# Editing an antibody Fv against MEX3C

The target is the human RNA-binding E3 ubiquitin-protein ligase MEX3C.

Target sequence: MGHHHHHHMSPNLPGQTTVQVRVPYRVVGLVVGPKGATIKRIQQQTHTYIVTPSRDKEPVFEVTGMPENVDRAREEIEMHIAMRTG

Starting Fv, with VH and VL each numbered sequentially: VH: QVQLQQSAAELARPGASVKMSCKASGYSSINHLMHWVKQRPGQGLEWIGYIFPGDGVTEYNQNFKDKTTLTADKSSSTAYMQLNSLTSEDSAVYYCAREPRLEGLLYWGQGTLVTVSA VL: DIVLTQSPASLAVSLGQRATISCRASESVQYKDKNYLNWFQQTPGQPPKLLIYGASNLASGVPARFSGSGSGTDFSLNIHPMEEDDTAMYFCQQMKRRRSTFGGGTKLEIK

A model of the two together, with the target as the first chain:
């Protein structure tokens, strides 16, 4: 049994995985979007749960869901960054 | 090719507000991260903040959070900075600078001089 | 915020010799094996000009006599050979954290 030291929920449901998506510090706000709208949209569209990094922590989004959905969420985050910084 | 044209110099009185502009032209005119930088005469560079023009997402230097407001208009490829409650400490040249591909501030405007005098 | 300390504050270098400017960060500017440290040149009356990004990458249109090195907290800008046009102020900048900061600047002159 592992220890739970995170702000997010309990251990994954059966079949789910958690992946870390690391981004540059200065694009965290871009990925979250105004009032969290961008990251909430990605969660809904990909059927994942995403924990947003706090401002004092490493710029890592923790994405939890079925493996194929987690991969789609990662791709959406990366594409959003590329299109906005390009 | 990429050019940043800033608005004309401003002369203002203490307590007033000014709003300056930075118009981008060239291939990458609409989606790039736009930074703003202050330089008082004979002084170093001070980072004010940035804006993502597409989404309006901003980040500010804490020292400028109550002093400045960054906005953008995608349709005109123009970013704006408003300075409020001016004092003599706000007399400076203000630059806009664009960071393509997160690879440093490659493109700079010519600067807007703000002079605050009673 | 990350404090950048440049040294020396002023430097005079003979034509053809090497100029070296130092920048020390109060915390590491390295993230995922990249150093978010840039260098700028500024002549009077002009906007700053990007010389180096990512500690060691030469910006477009910058002569090869400029080079950058270092990692983590300690960085250097080298100019070799020194030319008359290199008389200017030089600034380092960190862009690791959301809130960027600049060093205090170094004045470089021909001796």
């Amino acid at each position: 049994m592992g220890h739970h030291h995170h702000h997010h929920m309990s251990p994954n449901l059966p079949g789910q995985t958690t992946v870390q998506v690391r981004v540059p510090y200065r694009v965290v706000g871009l990925v979250v979007g105004p009032k969290g709208a961008t990251i909430k949209r990605i969660q809904q569209q990909t059927h994942t749960y995403i924990v947003t990094p706090s401002r004092d922590k490493e710029p890592v989004f923790e994405v939890t869901g079925m493996p194929e959905n987690v991969d789609r969420a990662r791709e959406e985050i990366e594409m959003h960054i590329a299109m906005r910084t390009g | 090719q990429v050019q940043l044209q800033q608005s004309a110099a401003e002369l203002a009185r203490p307590g007033a507000s000014v709003k300056m502009s930075c118009k981008a032209s060239g291939y990458s005119s609409i989606n790039h991260l736009m930074h703003w930088v202050k330089q008082r005469p004979g002084q170093g560079l001070e980072w004010i903040g940035y804006i993502f023009p597409g989404d309006g997402v901003t980040e500010y230097n804490q020292n400028f959070k109550d002093k400045t407001t960054l906005t953008a208009d995608k349709s005109s490829s123009t970013a704006y900075m408003q300075l409020n409650s001016l004092t003599s400490e706000d007399s400076a040249v203000y630059y806009c600078a664009r960071e393509p591909r997160l690879e440093g501030l490659l493109y700079w405007g010519q600067g807007t001089l703000v002079t605050v005098s009673a | 915020d990350i404090v950048l300390t440049q040294s020396p504050a002023s430097l005079a270098v003979s034509l053809g010799q090497r100029a070296t400017i130092s920048c020390r960060a109060s915390e590491s500017v390295q993230y995922k094996d990249k150093n978010y440290l840039n260098w700028f040149q500024q002549t009077p009356g002009q906007p700053p000009k990007l010389l180096i990004y990512g500690a060691s990458n030469l910006a477009s249109g910058v002569p090869a006599r400029f080079s950058g090195s270092g990692s983590g907290t300690d960085f250097s800008l080298n100019i070799h050979p020194m030319e008359e046009d290199d008389t200017a102020m030089y600034f380092c900048q960190q862009m690791k954290r959301r809130r960027s900061t600049f060093g205090g600047g170094t004045k470089l002159e021909i001796k």

Every structure and binding effect described here is computed, and none is measured.

## Round 1: VH L102I, VL R97Y and VL R98I

VH Leu102 in CDR-H3 and VL Arg97 and Arg98 in CDR-L3 make no consistent contact with the target. What happens when they become isoleucine, tyrosine and isoleucine?

The variant ranks far lower, and the starting design remains the reference for comparison. The model cannot place the variant reliably, so no contacts explain the drop.

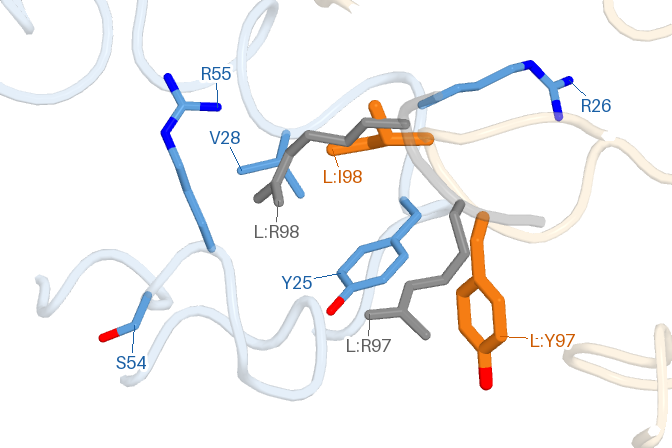
VL R98I and R97Y near target Tyr25, Arg26 and Arg55, with old side chains gray, new ones orange and target residues blue. Dashes in these pictures mark polar contacts in a single prediction; the text goes by what most predictions agree on, which may be fewer bonds.

## Round 2: VH S29F and VL K32E

Neither VH Ser29 in CDR-H1 nor VL Lys32 in CDR-L1 engages the target steadily. Do a phenylalanine and a charge reversal matter here?

The pair is predicted to bind better and becomes the reference. VL Glu32 forms a salt bridge with target Arg22, while VH Phe29 finds no partner. The pose shifts, bringing VH Leu33 and Val57 against target Leu30, and VH Phe52 against target Arg84. Charge pairing is the likely reason, though neither edit is tested alone.

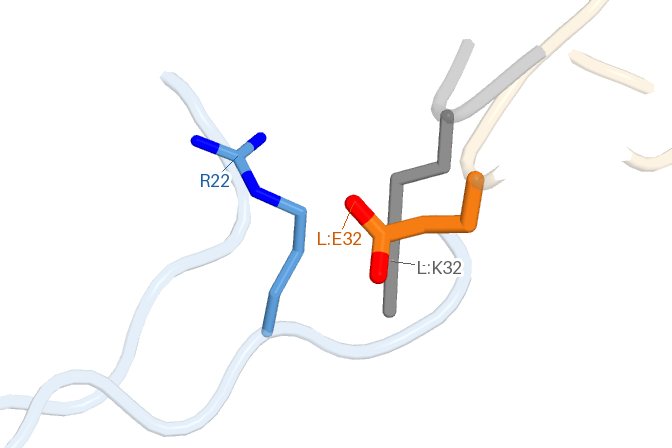
VL K32E beside target Arg22.

## Round 3: VH D55E, VL Y31F and VL R98Y

In the shifted pose, VH Asp55 in CDR-H2 touches target Pro34 and pairs with Arg84. VL Tyr31 lies against target Arg22 through Tyr25 and Pro59, hydrogen-bonding to the Val23 backbone. VL Arg98 bonds to the backbone of target Tyr25 and Arg55, close to the latter's positive charge. How do glutamate, phenylalanine and tyrosine fare in their places?

They underperform badly in silico and are dropped. No dependable pose emerges. Phenylalanine lacks the hydroxyl with which tyrosine can bond to backbone, making Y31F one suspect.

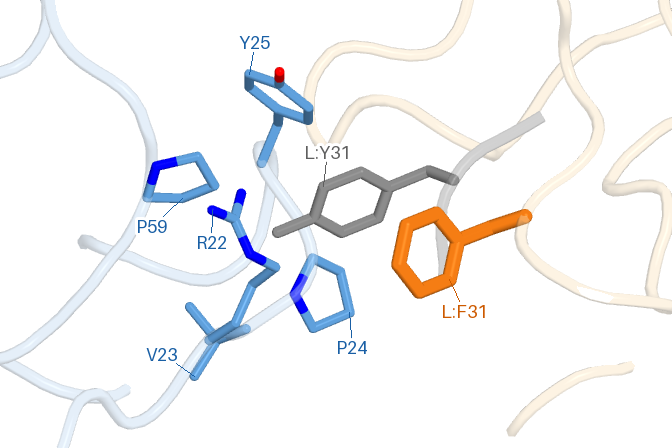
VL Y31F, overlaid on the reference pose, with target Arg22, Val23, Pro24, Tyr25 and Pro59.

## Round 4: VL Y31T and VL M95E

VL Met95 in CDR-L3 rests against target Arg26 and makes a backbone hydrogen bond to it. What if it becomes glutamate while VL Tyr31, over the target's Arg22–Tyr25 stretch, becomes threonine?

By the model, this variant is much less likely to bind, and the reference stands. Its placement is uncertain. Threonine has a hydroxyl but probably lacks the reach and broad face of tyrosine; losing methionine's packing may also hurt.

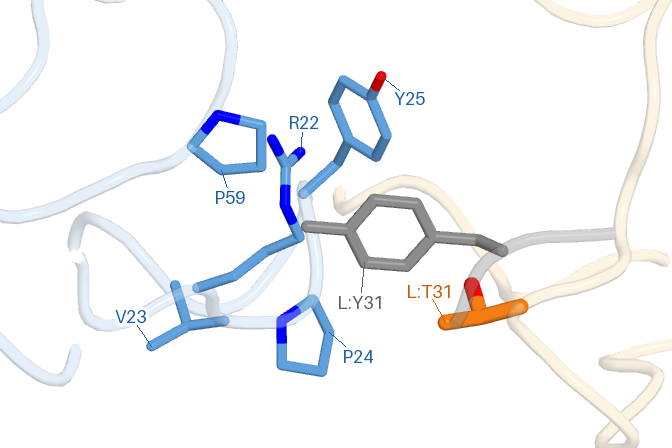
VL Y31T, overlaid on the reference pose, with target Arg22 through Tyr25 and Pro59.

## Round 5: VH D55E, VL R97G and VL R98Y

VL Arg97 touches and hydrogen-bonds to target Tyr25. What follows if it shrinks to glycine, while VH Asp55, beside target Arg84, lengthens to glutamate and VL Arg98, beside target Arg55, becomes tyrosine?

These edits are predicted to boost binding greatly, and all are carried into the new reference. VH Glu55 keeps the salt bridge and lies against target Leu30, Pro34 and Arg84. VL Tyr98 meets target Tyr25, Val28 and Arg55, plausibly replacing repulsion with aromatic packing, while VL Gly97 only grazes the surface.

Elsewhere, VH Asn31 gains target Met83 and Arg84, and VH Tyr50 gains target Arg26, although the VH contacts added in round 2 disappear. Since D55E and R98Y also appeared in round 3, the contrast points to keeping VL Tyr31, introducing VL Gly97, or both.

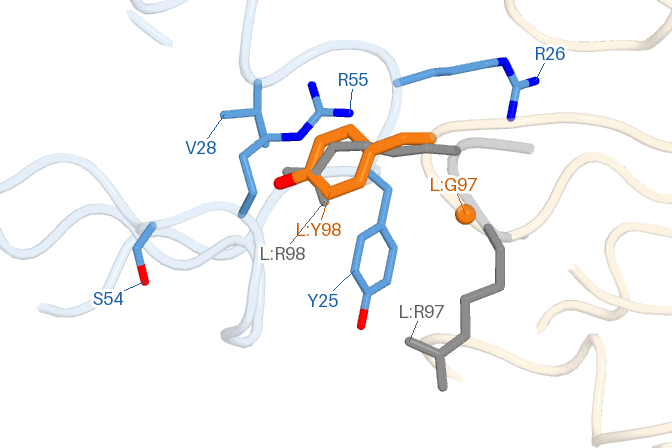
VL R98Y and R97G with target Tyr25, Arg26, Val28 and Arg55.

## Round 6: VH H32T and VH R101N

VH His32 touches target Gly86 and bonds backbone to backbone with Arg84, as VH Arg101 does with target Thr85. What do the smaller threonine and asparagine change?

The ranking is about level, so the reference is kept. VH Thr32 bonds to the target's Gly86 backbone, and VH Asn101 to Thr85 and Gly86. These positions seem to work largely through main-chain bonds, which may leave some freedom in the side chains.

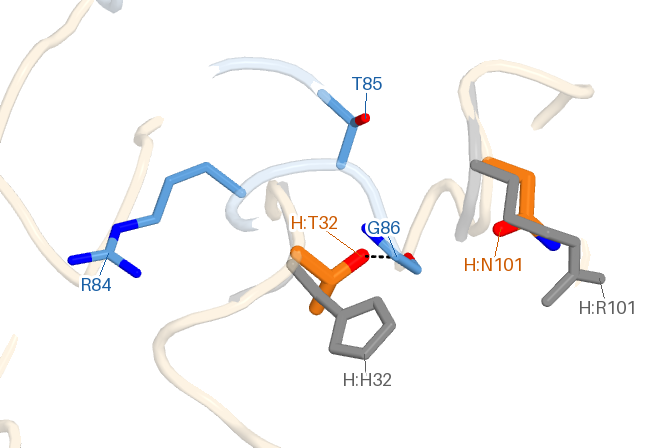
VH H32T and R101N with target Arg84, Thr85 and Gly86.

## Round 7: VH R101Q and VL Y31L

How does glutamine at VH Arg101, next to target Thr85, combine with leucine at VL Tyr31, which bonds to target Val23?

The combination is predicted to bind far worse and is set aside. VH Gln101 keeps its backbone bond and adds target Gly86. VL Leu31, however, touches only target Tyr25, losing Arg22, Pro59 and the Val23 bond, and VH Val57 leaves target Gly33. Leucine is the likelier cause, as hydrophobic bulk alone does not reproduce tyrosine's contacts.

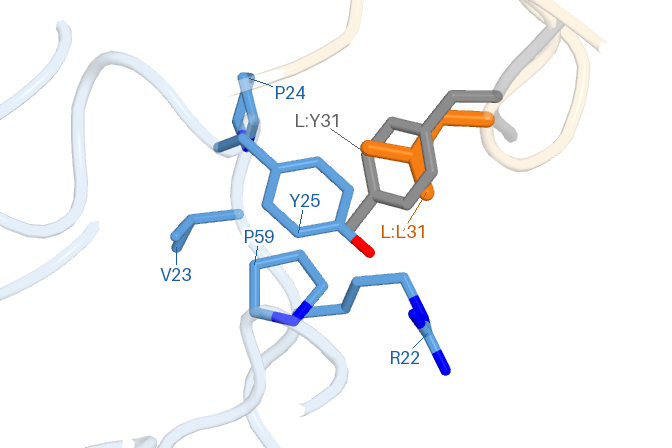
VL Y31L with target Arg22, Val23, Tyr25 and Pro59.

## Round 8: VH P100V, VL Y36V and VL Y98Q

VH Pro100 brushes target Thr85, VL Tyr36 brushes target Arg26, and VL Tyr98 sits against target Tyr25, Val28 and Arg55. What comes of two valines and a glutamine?

The design ranks far lower and is discarded. VH Val100 stays marginal, VL Val36 loses touch, and VL Gln98 merely skims the target, suggesting that the ring matters. Despite some new VH packing elsewhere, VH Asn31 also loses target Met83, Arg84 and Gly86.

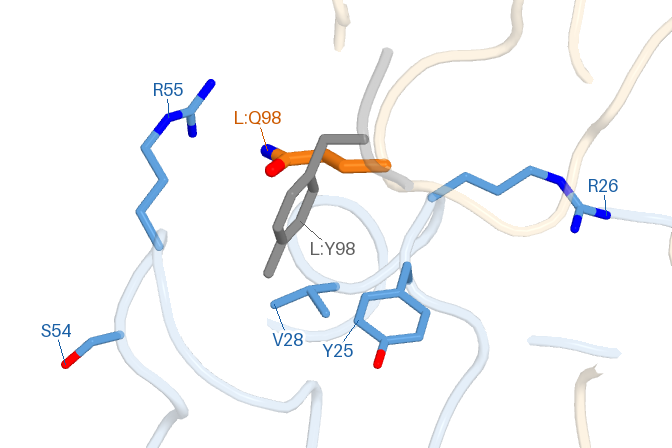
VL Y98Q with target Tyr25, Arg26, Val28 and Arg55.

## Round 9: VH L33I, VH Y50P and VL R99M

VH Leu33 lightly touches target Arg26 and Arg84, VH Tyr50 lies against Arg26 and bonds to its backbone, and VL Arg99 sits near the like-charged target Arg55. Where do isoleucine, proline and methionine leave the design?

Predicted binding is about the same, and the reference holds. VH Ile33 gains target Thr85, VH Pro50 and VL Met99 make no lasting contact, and VH Glu55 leaves target Leu30. Either VH Tyr50 contributes little, or the new packing and relieved repulsion offset its loss.

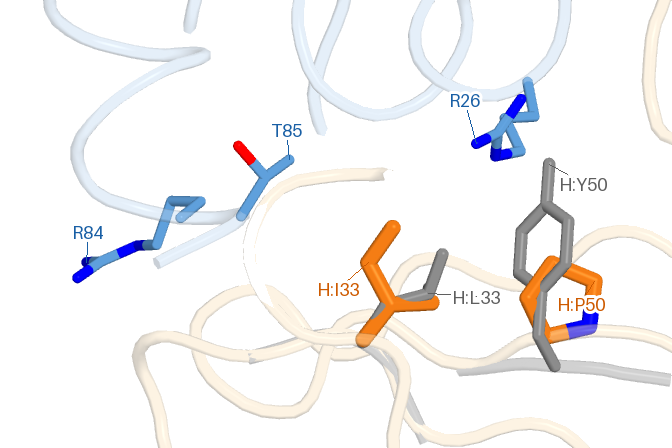
VH L33I and Y50P with target Arg26, Arg84 and Thr85.

## Round 10: VH L102F and VL Y36P

VH Leu102 now nestles among target Pro24, Arg26, Val27 and Thr85, with a backbone bond to Arg26. What if it grows to phenylalanine while VL Tyr36, at the edge of target Arg26, becomes proline?

The edits are predicted to diminish binding sharply and are not kept. VH Phe102 retains the packing and reaches target Ile81, but the backbone bond is gone. VL Pro36 is out of contact, and VH Asn31 loses target Met83 and Gly86. The larger ring may unseat the loop, or proline may distort VL.

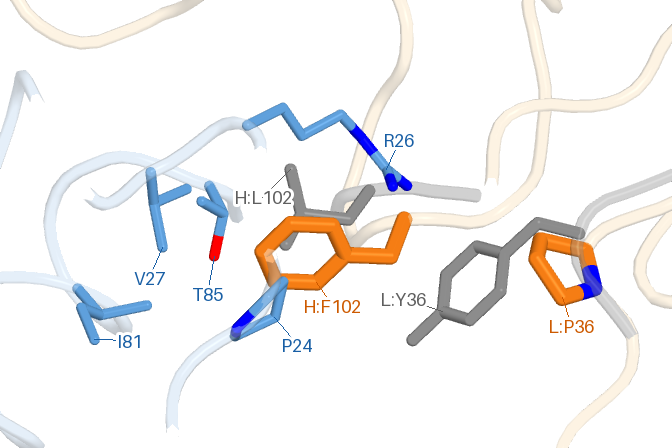
VH L102F and VL Y36P with target Pro24, Arg26, Val27, Ile81 and Thr85.

## Round 11: VL E32Y, VL G97A and VL Y98F

VL Glu32 pairs with target Arg22, VL Gly97 grazes target Tyr25 and Arg26, and VL Tyr98 covers target Tyr25, Val28 and Arg55. How do tyrosine, alanine and phenylalanine compare?

They underperform by a wide margin in silico, leaving the reference unchanged. VL Tyr32 touches target Arg22 without a salt bridge, VL Ala97 stays peripheral, and VL Phe98 loses target Val28. VH Asn31 again lets go of the target. The missing charge is a plausible cause, among several.

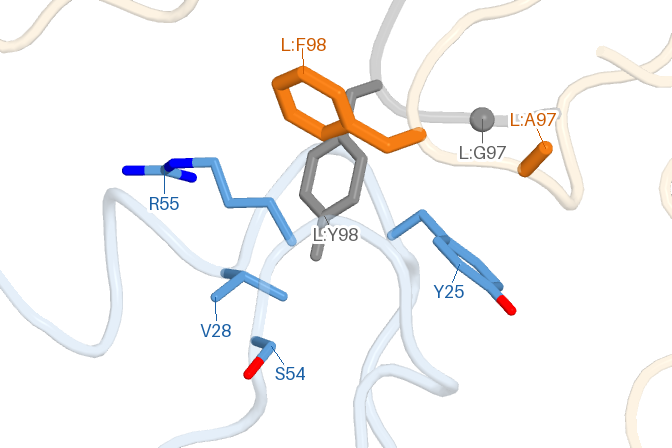
VL Y98F and G97A with target Tyr25, Val28 and Arg55.

## Round 12: VH R101Y, VL E32V and VL Y36R

VH Arg101 bonds to target Thr85, VL Glu32 pairs with target Arg22, and VL Tyr36 borders target Arg26. What is the effect of tyrosine, valine and arginine there?

The model finds binding much less likely, and the edits are dropped. Without a reliable pose, the reasons are speculative: valine cannot form the salt bridge, and the new arginine may repel target Arg26.

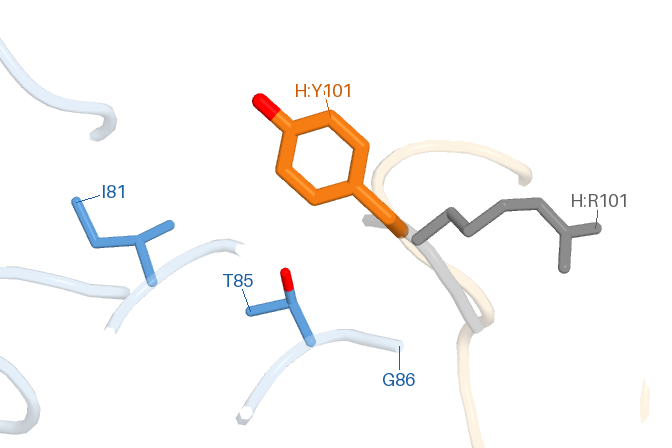
VH R101Y, overlaid on the reference pose, with target Ile81, Thr85 and Gly86.

## Round 13: VH I30T and VH F52Y

VH Ile30 just reaches target Arg84, and VH Phe52 rests on the hydrophobic target Val27 and Leu30. What does a hydroxyl at each position do?

The variant ranks lower and is not adopted. VH Thr30 loses contact, and VH Tyr52 trades target Val27 for Arg84. VH Leu33 and Val57 move onto target Leu30, but VH Glu55 leaves it, and VH Asn31 loses target Met83 and Arg84. This patch may prefer a wholly nonpolar ring.

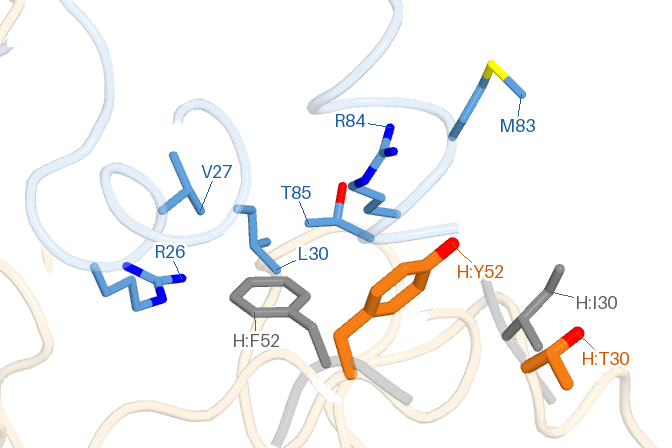
VH F52Y and I30T with target Val27, Leu30 and Arg84.

## Round 14: VH N31H and VH F52L

VH Asn31 touches target Met83 and hydrogen-bonds to Arg84 and Gly86. What if it becomes histidine while VH Phe52, over target Val27 and Leu30, becomes leucine?

Predicted binding is far worse, so the reference stays. VH His31 leans on target Arg84 without the hydrogen bonds, VH Leu52 keeps only target Leu30, and VH Glu55 loses packing against Leu30 and Arg84. Both replacements of VH Phe52 give up target Val27, which may contribute to both declines.

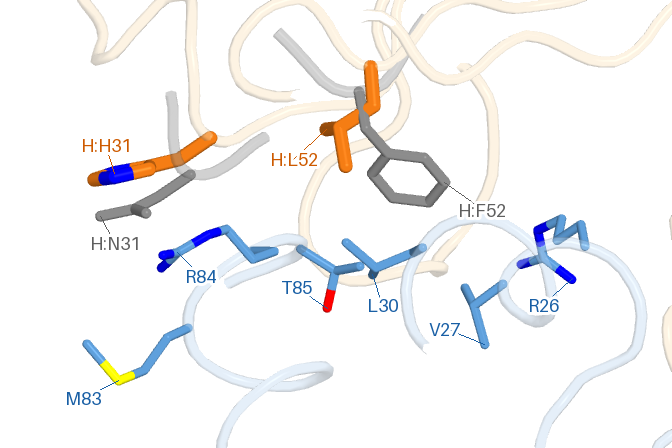
VH N31H and F52L with target Val27, Leu30, Met83 and Arg84.

## Round 15: VH N31D and VL R99E

VH Asn31 bonds to target Arg84, and VL Arg99 lies near target Arg55. How do acids fare beside these arginines?

The variant performs about equally in silico and does not replace the reference. VH Asp31 forms a salt bridge with target Arg84 and keeps the Gly86 bond, but loses Met83. VL Glu99 finds no partner. Aspartate may simply trade one useful contact for another.

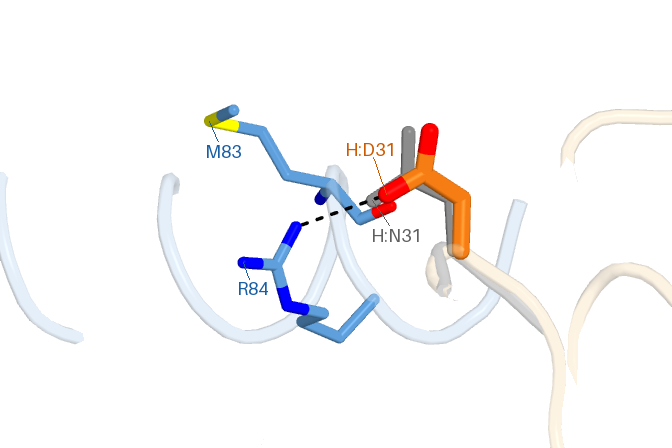
VH N31D with target Met83 and Arg84.

## The resulting design

The best design comes from round 5 and carries VH S29F and D55E with VL K32E, R97G and R98Y. It ranks far higher than the start, with a confidently modelled interface.

Final sequence: VH: QVQLQQSAAELARPGASVKMSCKASGYSFINHLMHWVKQRPGQGLEWIGYIFPGEGVTEYNQNFKDKTTLTADKSSSTAYMQLNSLTSEDSAVYYCAREPRLEGLLYWGQGTLVTVSA VL: DIVLTQSPASLAVSLGQRATISCRASESVQYEDKNYLNWFQQTPGQPPKLLIYGASNLASGVPARFSGSGSGTDFSLNIHPMEEDDTAMYFCQQMKGYRSTFGGGTKLEIK

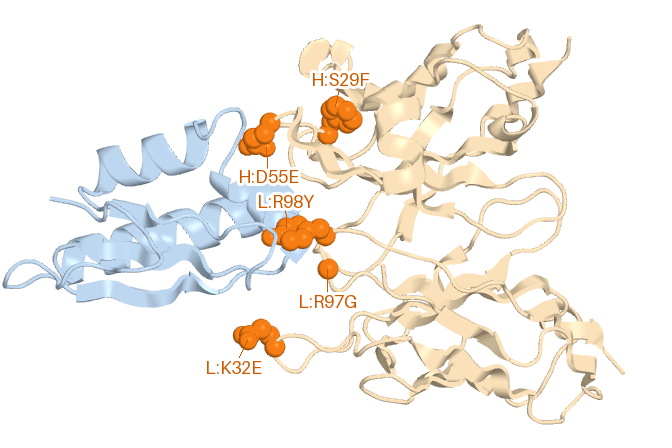
The whole final complex, with the target pale blue, the binder pale orange and side chains that differ from the start as orange spheres.

## What MEX3C wants from a binder

The predictions favor acids that reach the target's arginines: VL Glu32 for Arg22, VH Glu55 for Arg84, and the unedited VH Glu59 and Glu99 for Arg55 and Arg26.

They also favor closely fitted packing. VL Tyr31 offers a ring and hydroxyl to the target's Arg22–Tyr25 stretch, and VL Tyr98, beside a flexible Gly97, covers target Tyr25, Val28 and Arg55. VH Phe52 suits target Val27 and Leu30, while VH Leu102 and VL Met95 hold target Arg26 through packing and backbone bonds. At the target's C-terminus, VH 31 suits asparagine or aspartate, and VH 32 and 101 tolerate small polar residues.

The changes to avoid are replacing VL Tyr31, Tyr36 or Tyr98, removing the charge of VL Glu32, and altering VH Phe52 or Leu102. Each appears only in lower-ranking variants, though always alongside other edits, so its individual cost remains an inference.